Designing an antibody against an actinomycete oxidase-domain protein

An aspartate sits between two glycines on a surface loop, offering a binding partner both its charge and its backbone. The loop belongs to our target, a pyridoxamine 5'-phosphate oxidase N-terminal domain-containing protein from Actinomycetes.

The target sequence is: MDEFQARARFRDARVARLATADAQGRPHLVPVTFDLDGDTVAFAVDPKPKRTTDLRRLRNIAANDRVCLLVDHYDDDWTRLWWVRADGRARVAGDGADRERALGRLAERYPQYRDRPPRGPVVLIAVESWTGWSYEG

The starting antibody Fv is: VH: QVQLVQSGAEVKKPGASVKVSCKAFGYTFTDFDMHWVRQAPGQGLEWVGWISPDSGKTNYAQKFQGRVTMTRDTSISTAYMELSRLRSDDTAVYYCARYPDPGDWKIIWGQGTMVTVSS VL: DIQMTQSPSSVSASVGDRVTIACRASESILIILNWYQQRPGKAPQLLIYAADFLESGVPSRFSGSGSGTDFTLTINSLQPEDFATYYCQQSLYSPRTFGGGTKLEIK

Residues are numbered sequentially along each chain, not by an antibody scheme. Every structure here is modeled, and every verdict on binding is a prediction computed from that model, not a measurement.

That aspartate is target D95. At the start it meets heavy-chain W50, light-chain R96 and the backbone of light-chain S91 and L92. Nearby, light-chain L30 rests on a patch of target prolines and leucines. The starting antibody is our first running best.

1. Heavy-chain N59, in CDR-H2, only grazes target D95. What happens with N59->R? Predicted binding is greatly improved, and this design becomes the running best. The arginine lies against target E100 and forms a salt bridge with it, although light-chain D52 loses its bridge to target R59. A long, positive side chain probably reaches an acid that asparagine cannot.

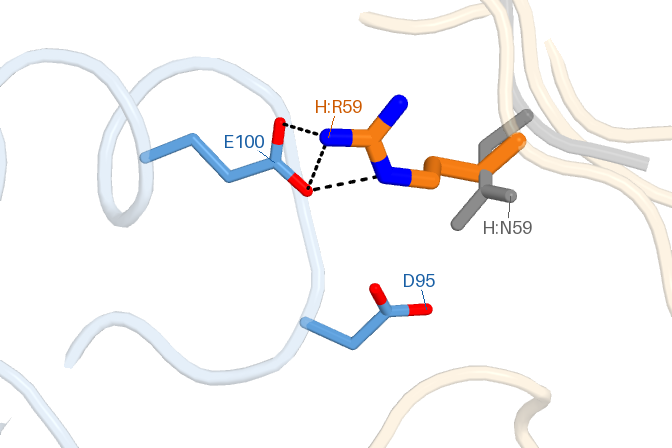
Heavy-chain N59->R is shown with the old side chain in gray, the new one in orange, and target D95 and E100 in blue. Each close-up shows one of several predicted models, with close polar atoms joined by dashes; the text goes by what most predictions agree on, which may be fewer bonds.

2. Light-chain F53, in CDR-L2, leans on target A62 and A63. How does F53->Q fare? The swap is predicted to be beneficial, and we carry it forward. Glutamine touches the same alanines, and the bridge from light-chain D52 to target R59 returns. These small helical residues apparently have no need of an aromatic partner.

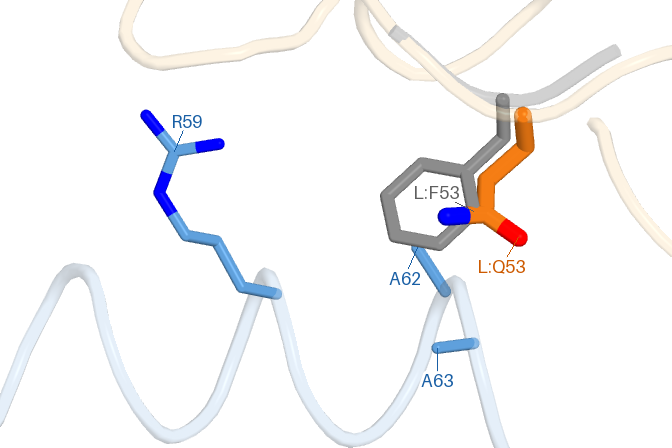
Light-chain F53->Q is shown beside target R59, A62 and A63.

3. Light-chain R96, in CDR-L3, lies against target D95, pairs with its charge and hydrogen-bonds to its backbone. What would you expect from R96->D? Predicted binding is sharply reduced, so the running best stands. Those contacts give way to one carboxylate close to another, and heavy-chain D101 also lets go of target A93 and G94. The likely cause is repulsion where there had been attraction.

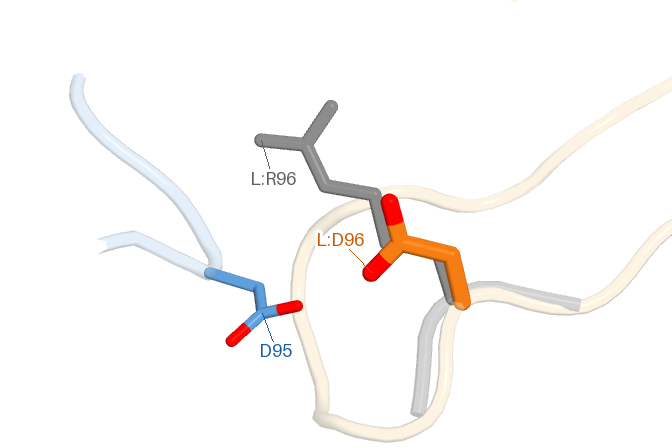
Light-chain R96->D is drawn with target D95.

4. Heavy-chain D101, in CDR-H3, bridges to target R91, touches V92 and A93, and hydrogen-bonds to the G94 backbone, but sits near the target's acidic D98. Heavy-chain D104 likewise sits near target D65, while light-chain Q53 rests on target A62 and A63. What comes of heavy-chain D101->E and D104->R with light-chain Q53->L? The combination is predicted to be about neutral and is not kept. Heavy-chain E101 retains only target V92 and A93, heavy-chain R104 brushes target R89, and the leucine covers the same alanines. Lost polar bonds may offset relieved repulsion, but we cannot separate the swaps.

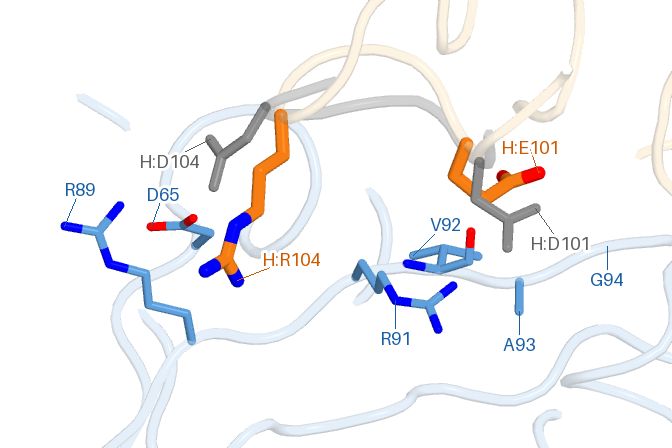
Heavy-chain D101->E and D104->R appear with target D65, R89, R91, V92, A93 and G94.

5. In the running best, light-chain E27 of CDR-L1 makes only glancing contact with target R119. Does E27->Y matter? It is predicted to be strongly deleterious, and the glutamate stays. Tyrosine settles against target K48, and the contacts around target D95 rearrange: light-chain R96 loses its salt bridge and light-chain S91 its backbone bond, while heavy-chain R59 and light-chain S94 gain bonds there. The cost may come from this indirect disturbance.

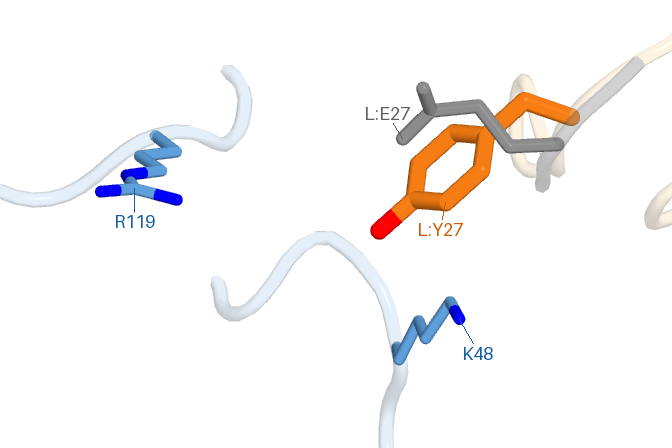
Light-chain E27->Y is shown with target K48 and R119.

6. Heavy-chain D33, in CDR-H1, hydrogen-bonds to the backbone of target A97. What does D33->S do? Predicted binding is reduced, and we set the swap aside. Serine merely skims target G96 and A97. Though still polar, it is probably too short to make the same bond.

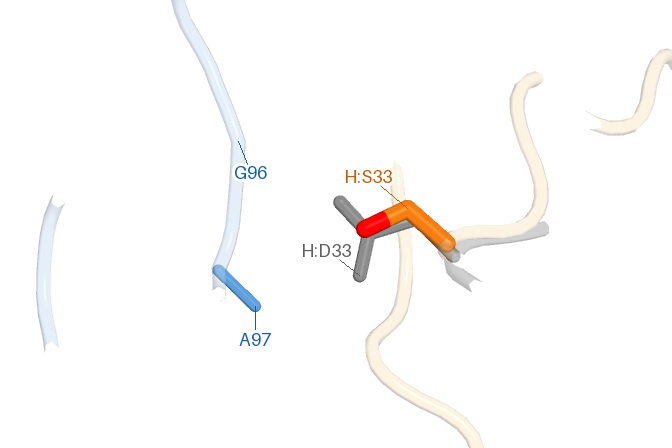
Heavy-chain D33->S is drawn beside target G96 and A97.

7. Light-chain L30 nestles among target P47, P49, L55, L58 and P121. Light-chain Q53 touches target A62 and A63, and light-chain S94 touches target D95. What if we combine L30->E, Q53->F and S94->T? Predicted binding is greatly reduced, and none of them is kept. The antibody cannot be placed reliably on the target, so there are no new contacts to read. A charge in a hydrophobic patch is a plausible cause, but the design also undoes the beneficial swap at light-chain 53, and the threonine's share is unknown.

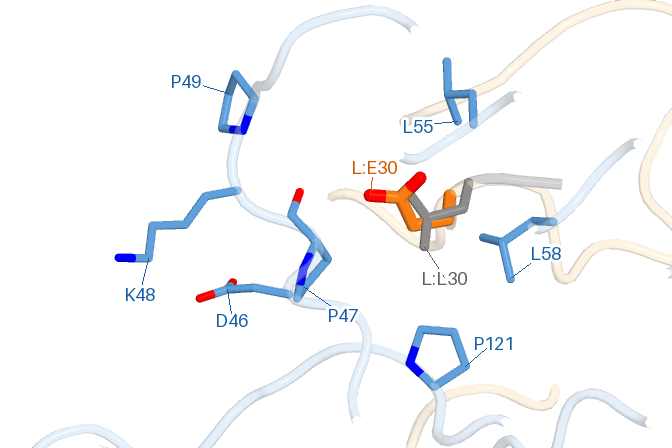
Light-chain L30->E is shown among target residues including P47, P49, L55, L58 and P121.

8. Heavy-chain R59 forms a salt bridge with target E100. How does another large side chain compare, in R59->W? This swap is predicted to be highly deleterious, so arginine remains. Tryptophan finds no stable contact, heavy-chain W50 loses its hydrogen bond to target D95, and heavy-chain D101 releases target A93 and G94. With arginine ahead of both asparagine and tryptophan, the position seems to reward charge and reach more than bulk.

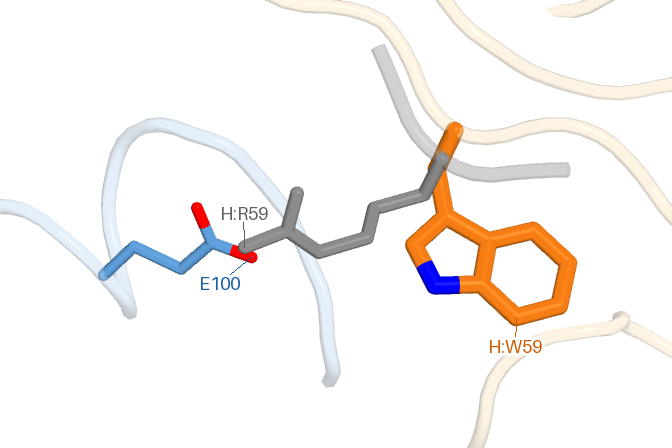
Heavy-chain R59->W appears with target E100.

9. Heavy-chain S52 just reaches target A97, light-chain I31 lies on target L58 and R59, and light-chain Y93 lies on target R119. Where do heavy-chain S52->R and light-chain I31->N and Y93->F take us? Predicted binding is much reduced, and the running best holds. The model yields no trustworthy arrangement of the complex, so contacts cannot explain the result. Crowding by arginine and loss of isoleucine's nonpolar surface are both possibilities.

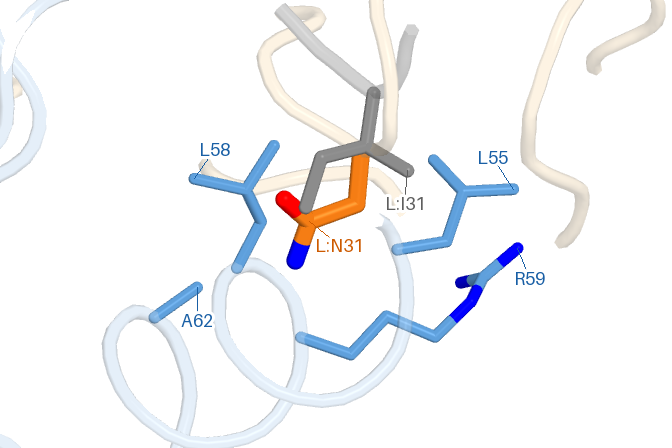
Light-chain I31->N is shown with target L55, L58, R59 and A62, with the variant laid onto the earlier design's pose.

10. Light-chain I32 touches target P121, light-chain D52 bridges to target R59, and light-chain S91 shares a backbone hydrogen bond with target D95. What is the net effect of I32->L, D52->T and S91->Y? Together they are predicted to be beneficial, giving a new running best. Leucine reaches target V92 as well as P121, tyrosine preserves the backbone bond, and threonine has no lasting contact. Broader hydrophobic packing may outweigh the lost salt bridge, though no single swap can take the credit.

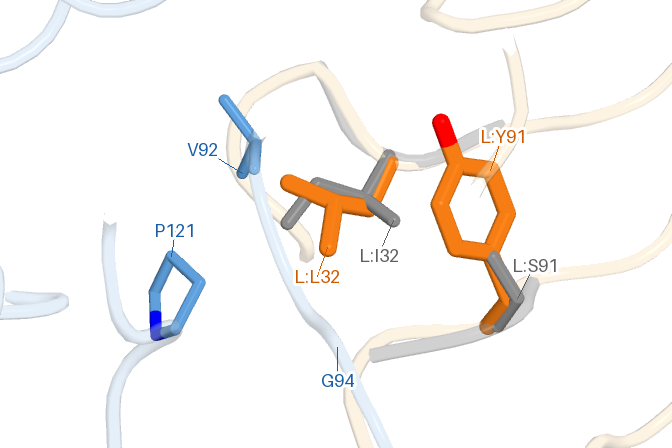
Light-chain I32->L and S91->Y are drawn with target V92, G94 and P121.

11. Light-chain S94 now has only slight contact with target D95. What follows when S94->K puts a positive charge beside that acid? Predicted binding is strongly reduced, and serine stays. Lysine does lie against target D95, but the antibody shifts. Heavy-chain D33 loses its bond to target A97, and heavy-chain W50 loses its hold on target D95 and G96. There is probably too little room for a long side chain beside an aspartate already surrounded by partners.

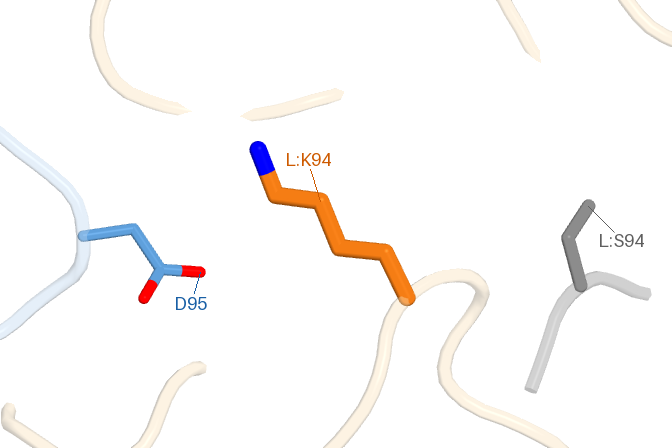
Light-chain S94->K is shown beside target D95, with the old binder laid onto the new pose.

12. Light-chain L92 rests on target G120 and P121 and bonds, backbone to backbone, with target D95. What does L92->F bring? Predicted binding is essentially unchanged, so we keep leucine. The ring extends to target P47 and R119, and light-chain Y93 picks up target R99, but the backbone bond disappears. The gains and the loss may roughly cancel.

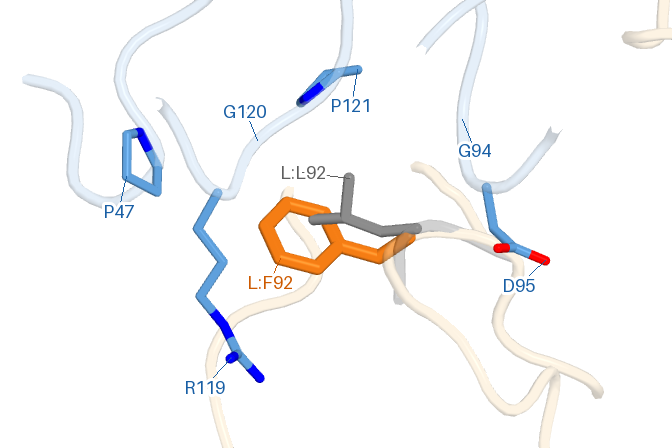
Light-chain L92->F appears with target P47, G94, D95, R119, G120 and P121.

13. Light-chain S28 brushes target P47, light-chain L32 contacts target V92 and P121, and light-chain Y91 bonds to the backbone of target D95. How do S28->T, L32->I and Y91->D fare together? The set is predicted to be deleterious and is dropped. Threonine meets target K48 and isoleucine keeps leucine's partners, but the new aspartate loses the backbone bond and only grazes target G94 and D95. Among other changes, heavy-chain R59 gains a bridge to target D95 while heavy-chain D101 loses its bridge to target R91. An acid beside target D95 is a reasonable suspect, though it is not tested alone here.

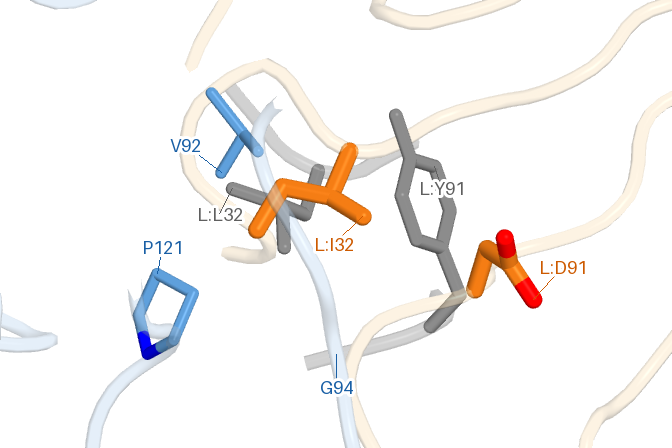
Light-chain L32->I and Y91->D are shown with target V92, G94 and P121.

14. Heavy-chain W50 hydrogen-bonds to target D95 and covers target G96, A97 and E100. Light-chain L92 and R96 also bond to D95, the leucine resting on target G120 and P121. What about the conservative set of heavy-chain W50->Y with light-chain L92->F and R96->K? Predicted binding is severely reduced, leaving the running best in place. No dependable model of the complex emerges. Because L92->F is about neutral alone, suspicion falls on the tyrosine, the lysine or the combination, which may fail to reproduce the bonding geometry around target D95.

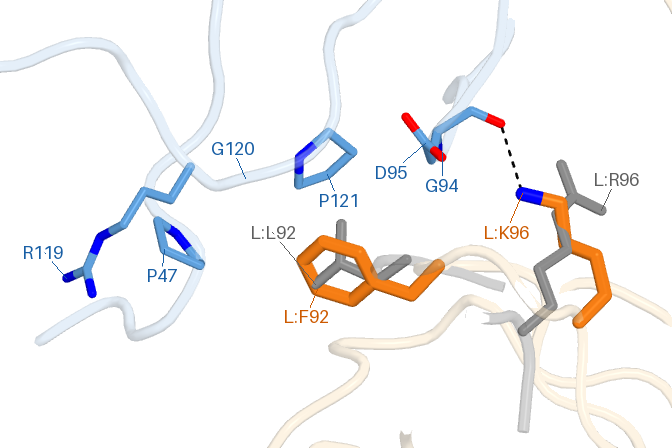
Light-chain L92->F and R96->K are drawn with target P47, G94, D95, R119, G120 and P121.

15. Light-chain Y93 now lightly touches target P47, D95 and R119. What do you expect of Y93->N? The swap is predicted to be roughly neutral and is not carried forward. Asparagine and the backbone of light-chain L92 hydrogen-bond to target R99, and light-chain S94 gains bonds to target D95. Such bonds may add little because they replace bonds to water.

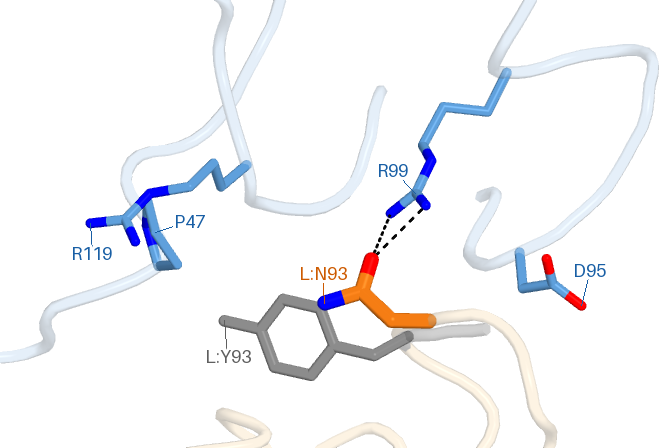
Light-chain Y93->N is shown with target P47, D95, R99 and R119.

The best overall is design 10, which carries heavy-chain N59->R and light-chain I32->L, D52->T, F53->Q and S91->Y. Its predicted binding is greatly improved over the start, and its interface is modeled with confidence.

Its sequence is: VH: QVQLVQSGAEVKKPGASVKVSCKAFGYTFTDFDMHWVRQAPGQGLEWVGWISPDSGKTRYAQKFQGRVTMTRDTSISTAYMELSRLRSDDTAVYYCARYPDPGDWKIIWGQGTMVTVSS VL: DIQMTQSPSSVSASVGDRVTIACRASESILILLNWYQQRPGKAPQLLIYAATQLESGVPSRFSGSGSGTDFTLTINSLQPEDFATYYCQQYLYSPRTFGGGTKLEIK

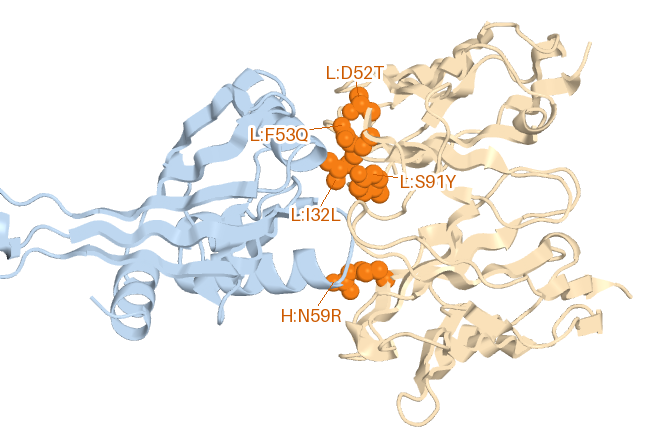
The whole final complex is shown with the target in pale blue, the binder in pale orange and the side chains that differ from the start as orange spheres.

So what does this target want? The predictions favor a precise grip on the loop around target D95: arginine at light-chain 96 for the salt bridge, backbone bonds from light-chain 91 and 92, tryptophan at heavy-chain 50, and aspartate at heavy-chain 33 to reach the backbone of target A97. They also favor arginine at heavy-chain 59, facing target E100, and glutamine over phenylalanine at light-chain 53. Aliphatic side chains at light-chain 30, 31 and 32 appear to suit the surface around target L58, V92 and P121, though that evidence comes from combined swaps.

The predictions disfavor an acid facing target D95, lysine at light-chain 94, tryptophan at heavy-chain 59 and tyrosine in place of light-chain E27. Light-chain 92 and 93 tolerate the single swaps tried, but their extra contacts bring no predicted gain. A new contact looks most promising when it leaves the grip on target D95 intact.